# Reading an antibody interface on a helix-turn-helix protein

The starting design is an antibody Fv that sits across helices and loops of its target, a helix-turn-helix motif-containing protein from Leuconostoc.

Target: MEIVNRVQHYRKQANLTQEKLAQLAHVSRKTINSLEHGHYTPSLLLALQISKILNLDINVIFSIKE

Starting design: VH: QVQLVQSGAEVKKPGASVKVSCKAFGYILTDYGMHWVRQAPGQGLEWVGWINPYYGVTRYAQKFQGRVTMTRDTSISTAYMELSRLRSDDTAVYYCARMPYDTKRGLDSWGQGTMVTVSS VL: DIQMTQSPSSVSASVGDRVTIACQASQYISIYVNWYQQRPGKAPQLLIYKASTLQSGVPSRFSGSGSGTDFTLTINSLQPEDFATYYCQQSYEIRLTFGGGTKLEIK

Predicted complex (target, then binder):
């Protein structure tokens, strides 16, 4: 069971750099980069912040692959 | 009671700009995303763009990129859309509409619309 | 962009009829489709979100179904106030797209 995420896809759609998304979410750019490359499972807080920033349902951005 | 109240109708010449305002009542402007949608006479709905009023993040439809700017002033609970270099085919009713951040409910409240007429 | 294809473009019906409107997405969008009603001269109003959930205050004669790419709005027992134009819209992307609309006319 793993998390599939579309953070990079939607971040680019919102015309945001990794650095800008990181700034808005109060995390490092490295955290955003690791998340986008699938090397990091986000905390609930980070996932909800990203959902709020992008104005998308959390389940559009993140899902579980079984 | 949630309400979005838009500025009045505008008549413009080609090449001019228009700035439409959308004032939010009954909720905190920054708690919802704000979308702008237009409708040319007798036509369907066309998405113009979106602003996240909390963060100031924006995204515009490709056909409007470079001609549209969406802003907000949270101190007066108002969102704005400015469209420049107007053409006759920009004649439409322009709506603002809000959308929830987390549990996407769609565009659940709409302004009354602002008619923008572009004629020579 | 995700294209939303609505059918039919218009339909004539009588009060009391059951009407079904279809909407097809050009790619997978899960359940992220909304439906709007627009009466002449008025702003659209949200009827249904996330394919099948009725917005507060919407009569139960409206229902929605579907997932993936194929979606349906159904109006049971049409009332005079239901004669309007209906739009589907995807919210799977930040960039929203609308169907072309279905005008529901009195027969």
């Amino acid at each position: 069971m793993e998390i599939v995420n579309r953070v990079q896809h939607y971040r680019k759609q919102a015309n945001l750099t990794q650095e800008k998304l990181a700034q808005l979410a109060h995390v490092s750019r490295k955290t955003i980069n690791s998340l986008e490359h699938g090397h990091y499972t986000p905390s609930l807080l980070l996932a909800l912040q990203i959902s709020k920033i992008l104005n998308l349902d959390i389940n559009v951005i993140f899902s579980i692959k079984e | 009671q949630v309400q979005l109240v838009q500025s009045g109708a505008e008549v413009k010449k080609p090449g001019a700009s228009v700035k439409v305002s959308c004032k939010a009542f009954g909720y905190i402007l920054t708690d919802y995303g704000m979308h702008w949608v237009r409708q040319a006479p007798g036509q369907g709905l066309e998405w113009v763009g979106w602003i996240n009023p909390y963060y100031g993040v924006t995204r515009y439809a490709q056909k409007f990129q470079g001609r549209v700017t969406m802003t907000r002033d949270t101190s007066i609970s108002t969102a704005y859309m400015e469209l420049s270099r107007l053409r006759s085919d920009d004649t439409a009713v322009y709506y603002c509409a809000r959308m929830p951040y987390d549990t996407k409910r769609g565009l659940d409240s709409w302004g009354q619309g602002t008619m923008v007429t572009v004629s020579s | 962009d995700i294209q939303m294809t609505q059918s039919p473009s218009s339909v004539s019906a009588s009060v009391g009829d059951r009407v079904t409107i279809a909407c097809q997405a050009s790619q997978y969008i899960s359940i992220y489709v909304n439906w709007y009603q627009q009466r002449p001269g008025k702003a659209p109003q949200l009827l249904i979100y996330k394919a099948s959930t009725l917005q507060s205050g919407v009569p139960s004669r409206f229902s929605g179904s579907g997932s993936g790419t194929d979606f349906t709005l159904t109006i049971n027992s049409l009332q005079p106030e239901d004669f309007a134009t209906y739009y589907c819209q995807q919210s799977y992307e930040i960039r929203l797209t609308f169907g072309g609309g279905t005008k529901l006319e009195i027969k």

Numbering is sequential along each chain. Antibody residues are marked heavy-chain or light-chain, and unmarked residues belong to the target.

Heavy-chain loops CDR-H2 and CDR-H3 gather around the target's Lys52 to Asn55. Light-chain CDR-L3 lies along Arg6 to Ala14, while CDR-L1 meets Asp57 and Val60. All structures and binding changes here come from computation, not experiment. Each step mutates the template, the best design so far.

## Step 1

Problem: Heavy-chain Tyr101 rests against Lys52 and Asn55, and light-chain Tyr32 against Asp57 and Val60. What does heavy-chain Y101K + light-chain Y32N do?

Solution: The pair is predicted to be severely damaging, and no reliable binding arrangement emerges. Removing two aromatic rings probably costs packing surface, though their shares cannot be separated.

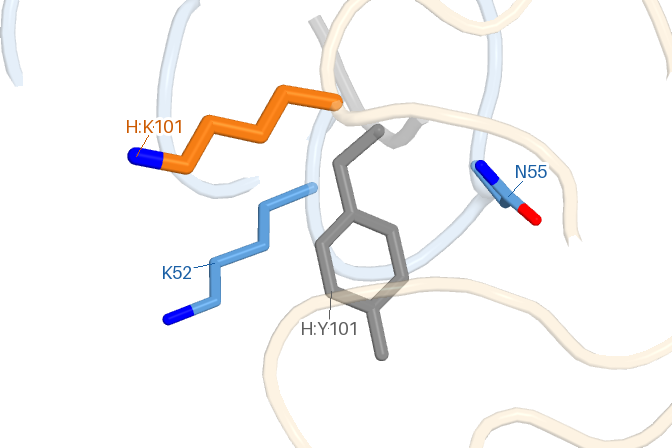
Heavy-chain Y101K overlaid on the template's pose near Lys52 and Asn55, with the old side chain gray, the new one orange and target residues blue. Dashes in these pictures mark polar contacts in a single prediction; a bond that most other predictions lack is treated as absent in the text.

## Step 2

Problem: Light-chain Lys50 grazes Asp57, while light-chain Glu93 hydrogen-bonds to His9 and Gln13. How does light-chain K50Y + E93Q fare?

Solution: The modelled interaction gets much weaker, leaving the antibody's placement uncertain. Each mutation removes a charge that may suit its polar neighbours on the target.

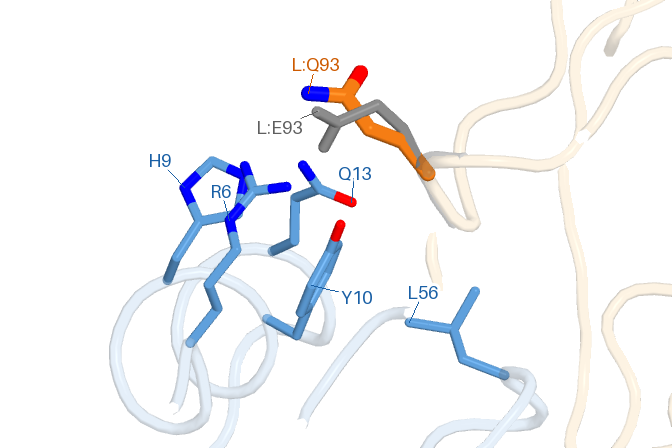
Light-chain E93Q overlaid on the template's pose near His9 and Gln13.

## Step 3

Problem: Heavy-chain Asp102 has no lasting contact with the target. What follows from heavy-chain D102Y?

Solution: It is predicted to be highly damaging, with no dependable pose to explain why. Perhaps this CDR-H3 loop copes poorly with the added bulk or lost charge.

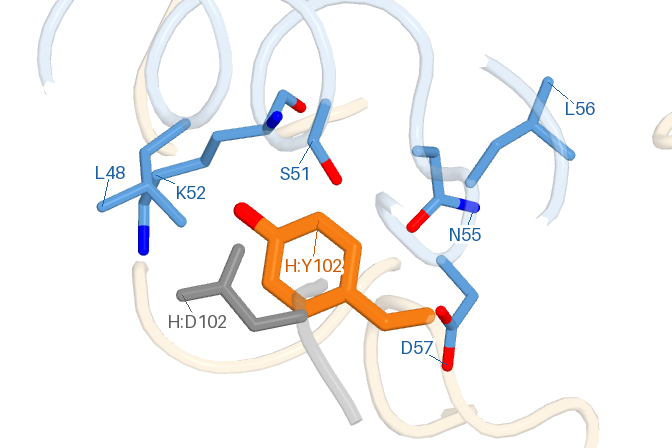
Heavy-chain D102Y with Leu48, Lys52 and Asn55.

## Step 4

Problem: Heavy-chain D102L + light-chain Y32L replaces the same aspartate, along with the ring covering Asp57 and Val60. How do two leucines compare?

Solution: The modelled interaction again gets far weaker, without a trustworthy pose. Losing the aspartate, the ring or both could be responsible.

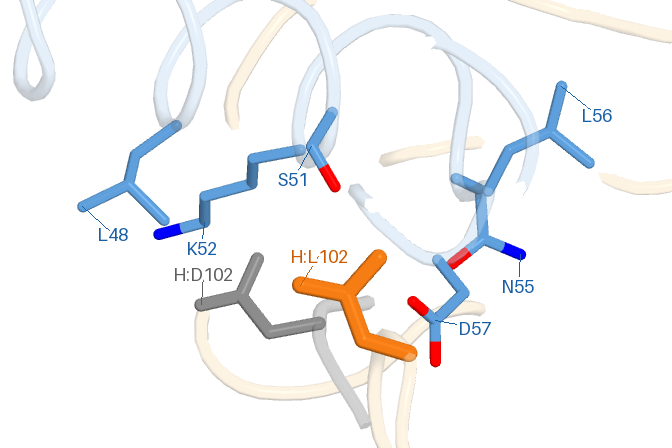
Heavy-chain D102L with Leu48, Lys52 and Asn55.

## Step 5

Problem: Like heavy-chain Asp102, heavy-chain Lys104 lacks a steady target partner. What happens with heavy-chain D102Y + K104H?

Solution: The pair is predicted to be highly advantageous and replaces the starting design as template. Heavy-chain Tyr102 lies against Leu48 and Lys52 and forms a backbone-to-backbone hydrogen bond with Ile58. Heavy-chain His104 packs along Asn55 to Asp57, bonding to the backbone of Asn55 and, through its own backbone, to Asp57.

Since the tyrosine alone fares badly in step 3, the histidine makes the difference in this setting, possibly by seating the loop so both rings reach the target.

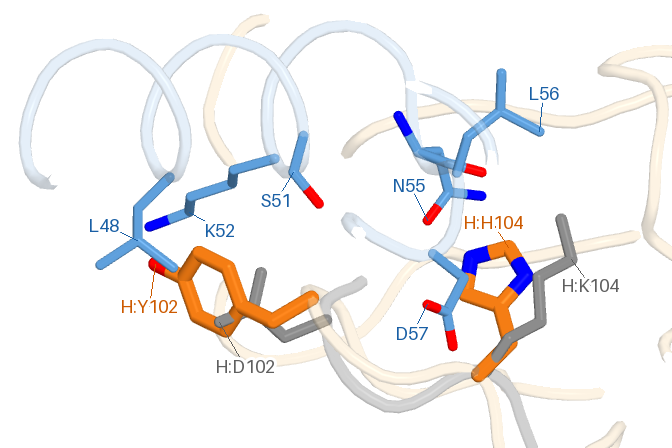
Heavy-chain D102Y + K104H with Leu48, Lys52, Asn55 and Asp57.

## Step 6

Problem: Light-chain Tyr32 now hydrogen-bonds to Asp57, light-chain Tyr92 bonds to Arg6, and both touch Val60. What is the effect of light-chain Y32K + Y92V?

Solution: The modelled interaction gets much weaker, and no convincing pose remains. Lysine could in principle pair with Asp57, but the replacements together apparently cannot match the tyrosines' broad surfaces and hydrogen bonds.

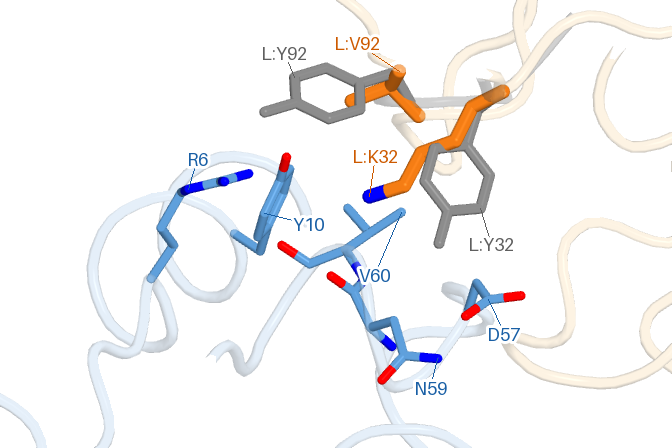
Light-chain Y32K + Y92V overlaid on the template's pose near Arg6, Asp57 and Val60.

## Step 7

Problem: Heavy-chain Arg105 makes no consistent target contact. Does heavy-chain R105P matter?

Solution: It is predicted to be advantageous and joins the template. The proline only brushes Asp57, but neighbouring hydrogen bonds shift: heavy-chain Trp50 and Pro100 gain bonds to Asn55, while heavy-chain His35 and His104 lose theirs. Proline restricts backbone motion, so the benefit may come from loop shape.

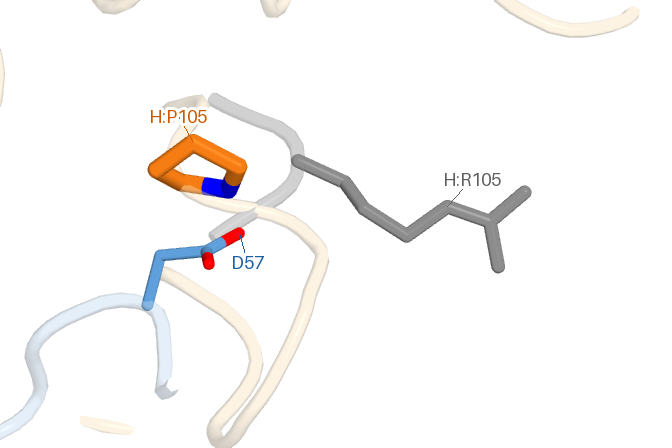
Heavy-chain R105P near Asp57, with the previous antibody overlaid on the new pose.

## Step 8

Problem: Light-chain Glu93 still bonds to His9 and Gln13. What does light-chain E93G change?

Solution: The modelled interaction gets weaker. Glycine merely skims Leu56, and the two lost hydrogen bonds are the likeliest cause.

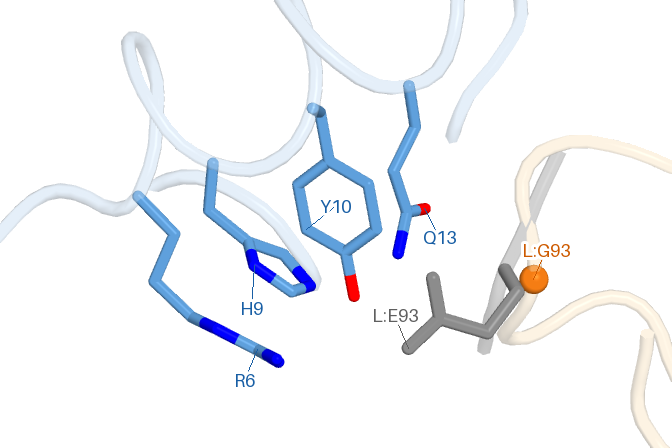
Light-chain E93G with Arg6, His9, Tyr10 and Gln13.

## Step 9

Problem: Heavy-chain Tyr55 touches Leu24, Lys52 and Ile53, and heavy-chain Tyr101 touches Lys52 and Asn55. How does heavy-chain Y55F + Y101W perform?

Solution: These mutations are predicted to be severely damaging. Both new rings keep the same partners, and only the contact of heavy-chain Arg59 with Ala14 disappears, so the contacts do not explain so large a drop.

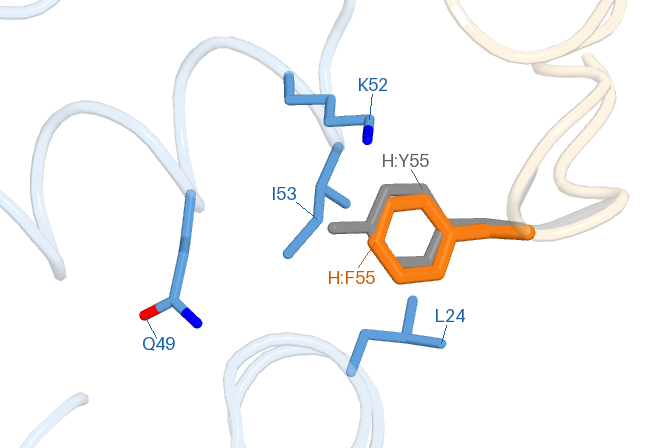
Heavy-chain Y55F with Leu24, Lys52 and Ile53.

## Step 10

Problem: Heavy-chain Arg59 bonds to the backbone of Gln13 and touches Ala14, while light-chain Ile94 covers Gln13, Ala14 and Leu56. What comes of heavy-chain R59S + light-chain I94T?

Solution: The pair is predicted to be tolerated, and the template stays. Serine keeps the backbone bond, and threonine adds a hydrogen bond to Gln13, which may offset the lost packing.

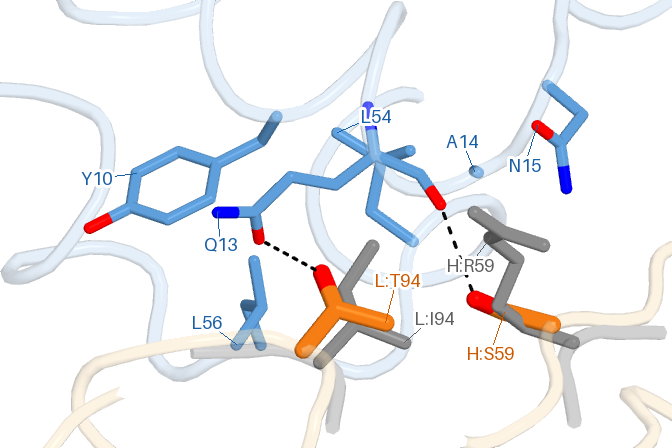
Heavy-chain R59S + light-chain I94T with Gln13, Ala14 and Leu56.

## Step 11

Problem: Heavy-chain Met99 just reaches Asn55, and light-chain Arg95 grazes Gln13. Where does heavy-chain M99K + light-chain R95L lead?

Solution: The modelled interaction gets stronger, and both mutations enter the template. The lysine packs against Asn55 and forms two hydrogen bonds with it, while the leucine settles against Gln13. Heavy-chain His35 also regains its bond to Asn55. A closer fit at either site could explain the gain.

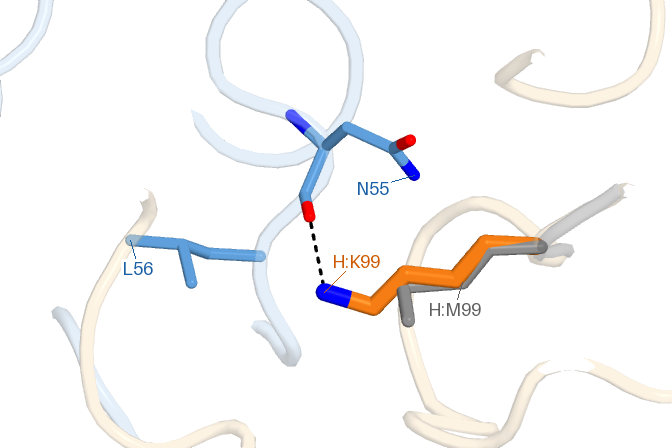
Heavy-chain M99K with Asn55 and Leu56.

## Step 12

Problem: Heavy-chain Val57 touches Leu16, and light-chain Glu93 bonds to His9 and Gln13. What about heavy-chain V57W + light-chain E93L?

Solution: This combination is predicted to be highly damaging. Tryptophan spreads across Ala14, Leu16, Ile53 and Leu54, but leucine only packs against Gln13, and heavy-chain Trp50 loses its bond to Asn55. The missing hydrogen bonds may outweigh the added packing, consistent with step 8.

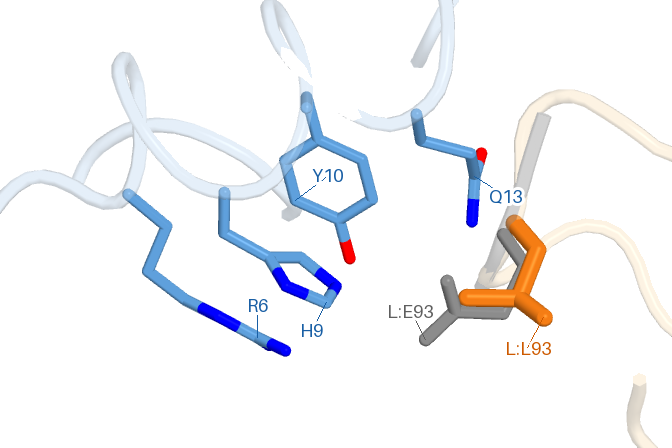
Light-chain E93L with Arg6, His9, Tyr10 and Gln13.

## Step 13

Problem: Heavy-chain Tyr54 leans on Lys52. Does heavy-chain Y54W make a difference?

Solution: The modelled interaction is essentially unchanged, so the template keeps tyrosine. Tryptophan meets the same lysine, and its larger ring apparently finds nothing more.

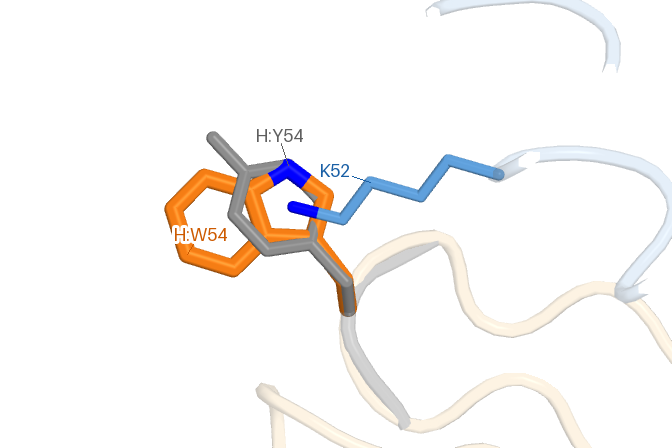
Heavy-chain Y54W with Lys52.

## Step 14

Problem: Heavy-chain Tyr101 lies against Lys52 and Asn55. What happens when heavy-chain Y101F removes its hydroxyl?

Solution: The mutation is predicted to be tolerated but is not carried forward. Phenylalanine keeps both contacts, suggesting the hydroxyl matters little, although heavy-chain Lys99 loses one bond to Asn55.

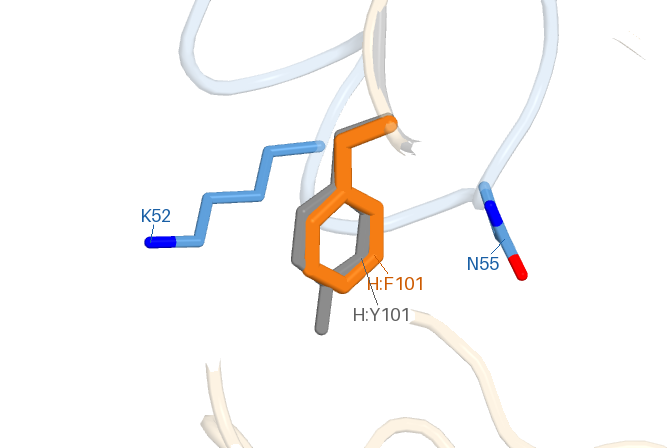
Heavy-chain Y101F with Lys52 and Asn55.

## Step 15

Problem: Heavy-chain Tyr102 covers Leu48 and Lys52, and light-chain Ile94 touches Tyr10, Gln13, Ala14, Leu54 and Leu56. How does heavy-chain Y102D + light-chain I94V compare?

Solution: The modelled interaction gets weaker, and the template stands. Aspartate retains only the backbone bond to Ile58, and valine reaches just Gln13 and Leu56. Reduced nonpolar packing at either position is a plausible cause.

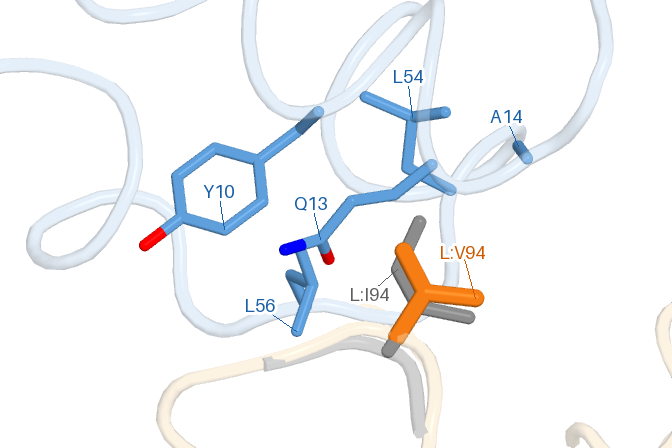
Light-chain I94V with Tyr10, Gln13, Ala14, Leu54 and Leu56.

## The resulting design

The best design is the template from step 11, predicted to bind far better than the start. It carries heavy-chain M99K + D102Y + K104H + R105P and light-chain R95L.

Final design: VH: QVQLVQSGAEVKKPGASVKVSCKAFGYILTDYGMHWVRQAPGQGLEWVGWINPYYGVTRYAQKFQGRVTMTRDTSISTAYMELSRLRSDDTAVYYCARKPYYTHPGLDSWGQGTMVTVSS VL: DIQMTQSPSSVSASVGDRVTIACQASQYISIYVNWYQQRPGKAPQLLIYKASTLQSGVPSRFSGSGSGTDFTLTINSLQPEDFATYYCQQSYEILLTFGGGTKLEIK

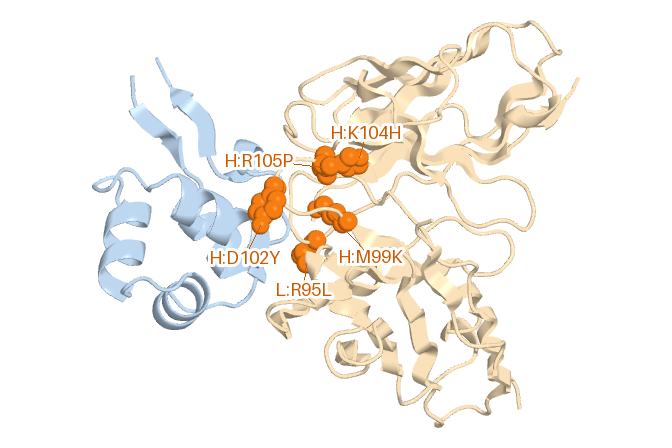
The final complex, with the target pale blue, the antibody pale orange and side chains that differ from the start as orange spheres.

## What this target wants

The predictions favor hydrogen bonds around Asn55, supplied by heavy-chain His35, Trp50, Lys99 and Pro100, beside aromatic packing on Lys52 from heavy-chain positions 54, 55, 101 and 102. Heavy-chain Tyr102 is favored together with heavy-chain His104, and heavy-chain Pro105 adds a further predicted gain.

On the light chain, they favor tyrosines at 32 and 92 facing Asp57, Val60 and Arg6, glutamate at 93 for His9 and Gln13, and packing on Gln13 from 94 and 95. Light-chain Lys50 adds a modelled salt bridge to Asp57.

There is room for heavy-chain Y54W or Y101F, or for heavy-chain R59S + light-chain I94T. The predictions argue against variants that replace those light-chain tyrosines or the glutamate, against heavy-chain D102Y alone, and against heavy-chain Y55F + Y101W, however conservative that pair looks.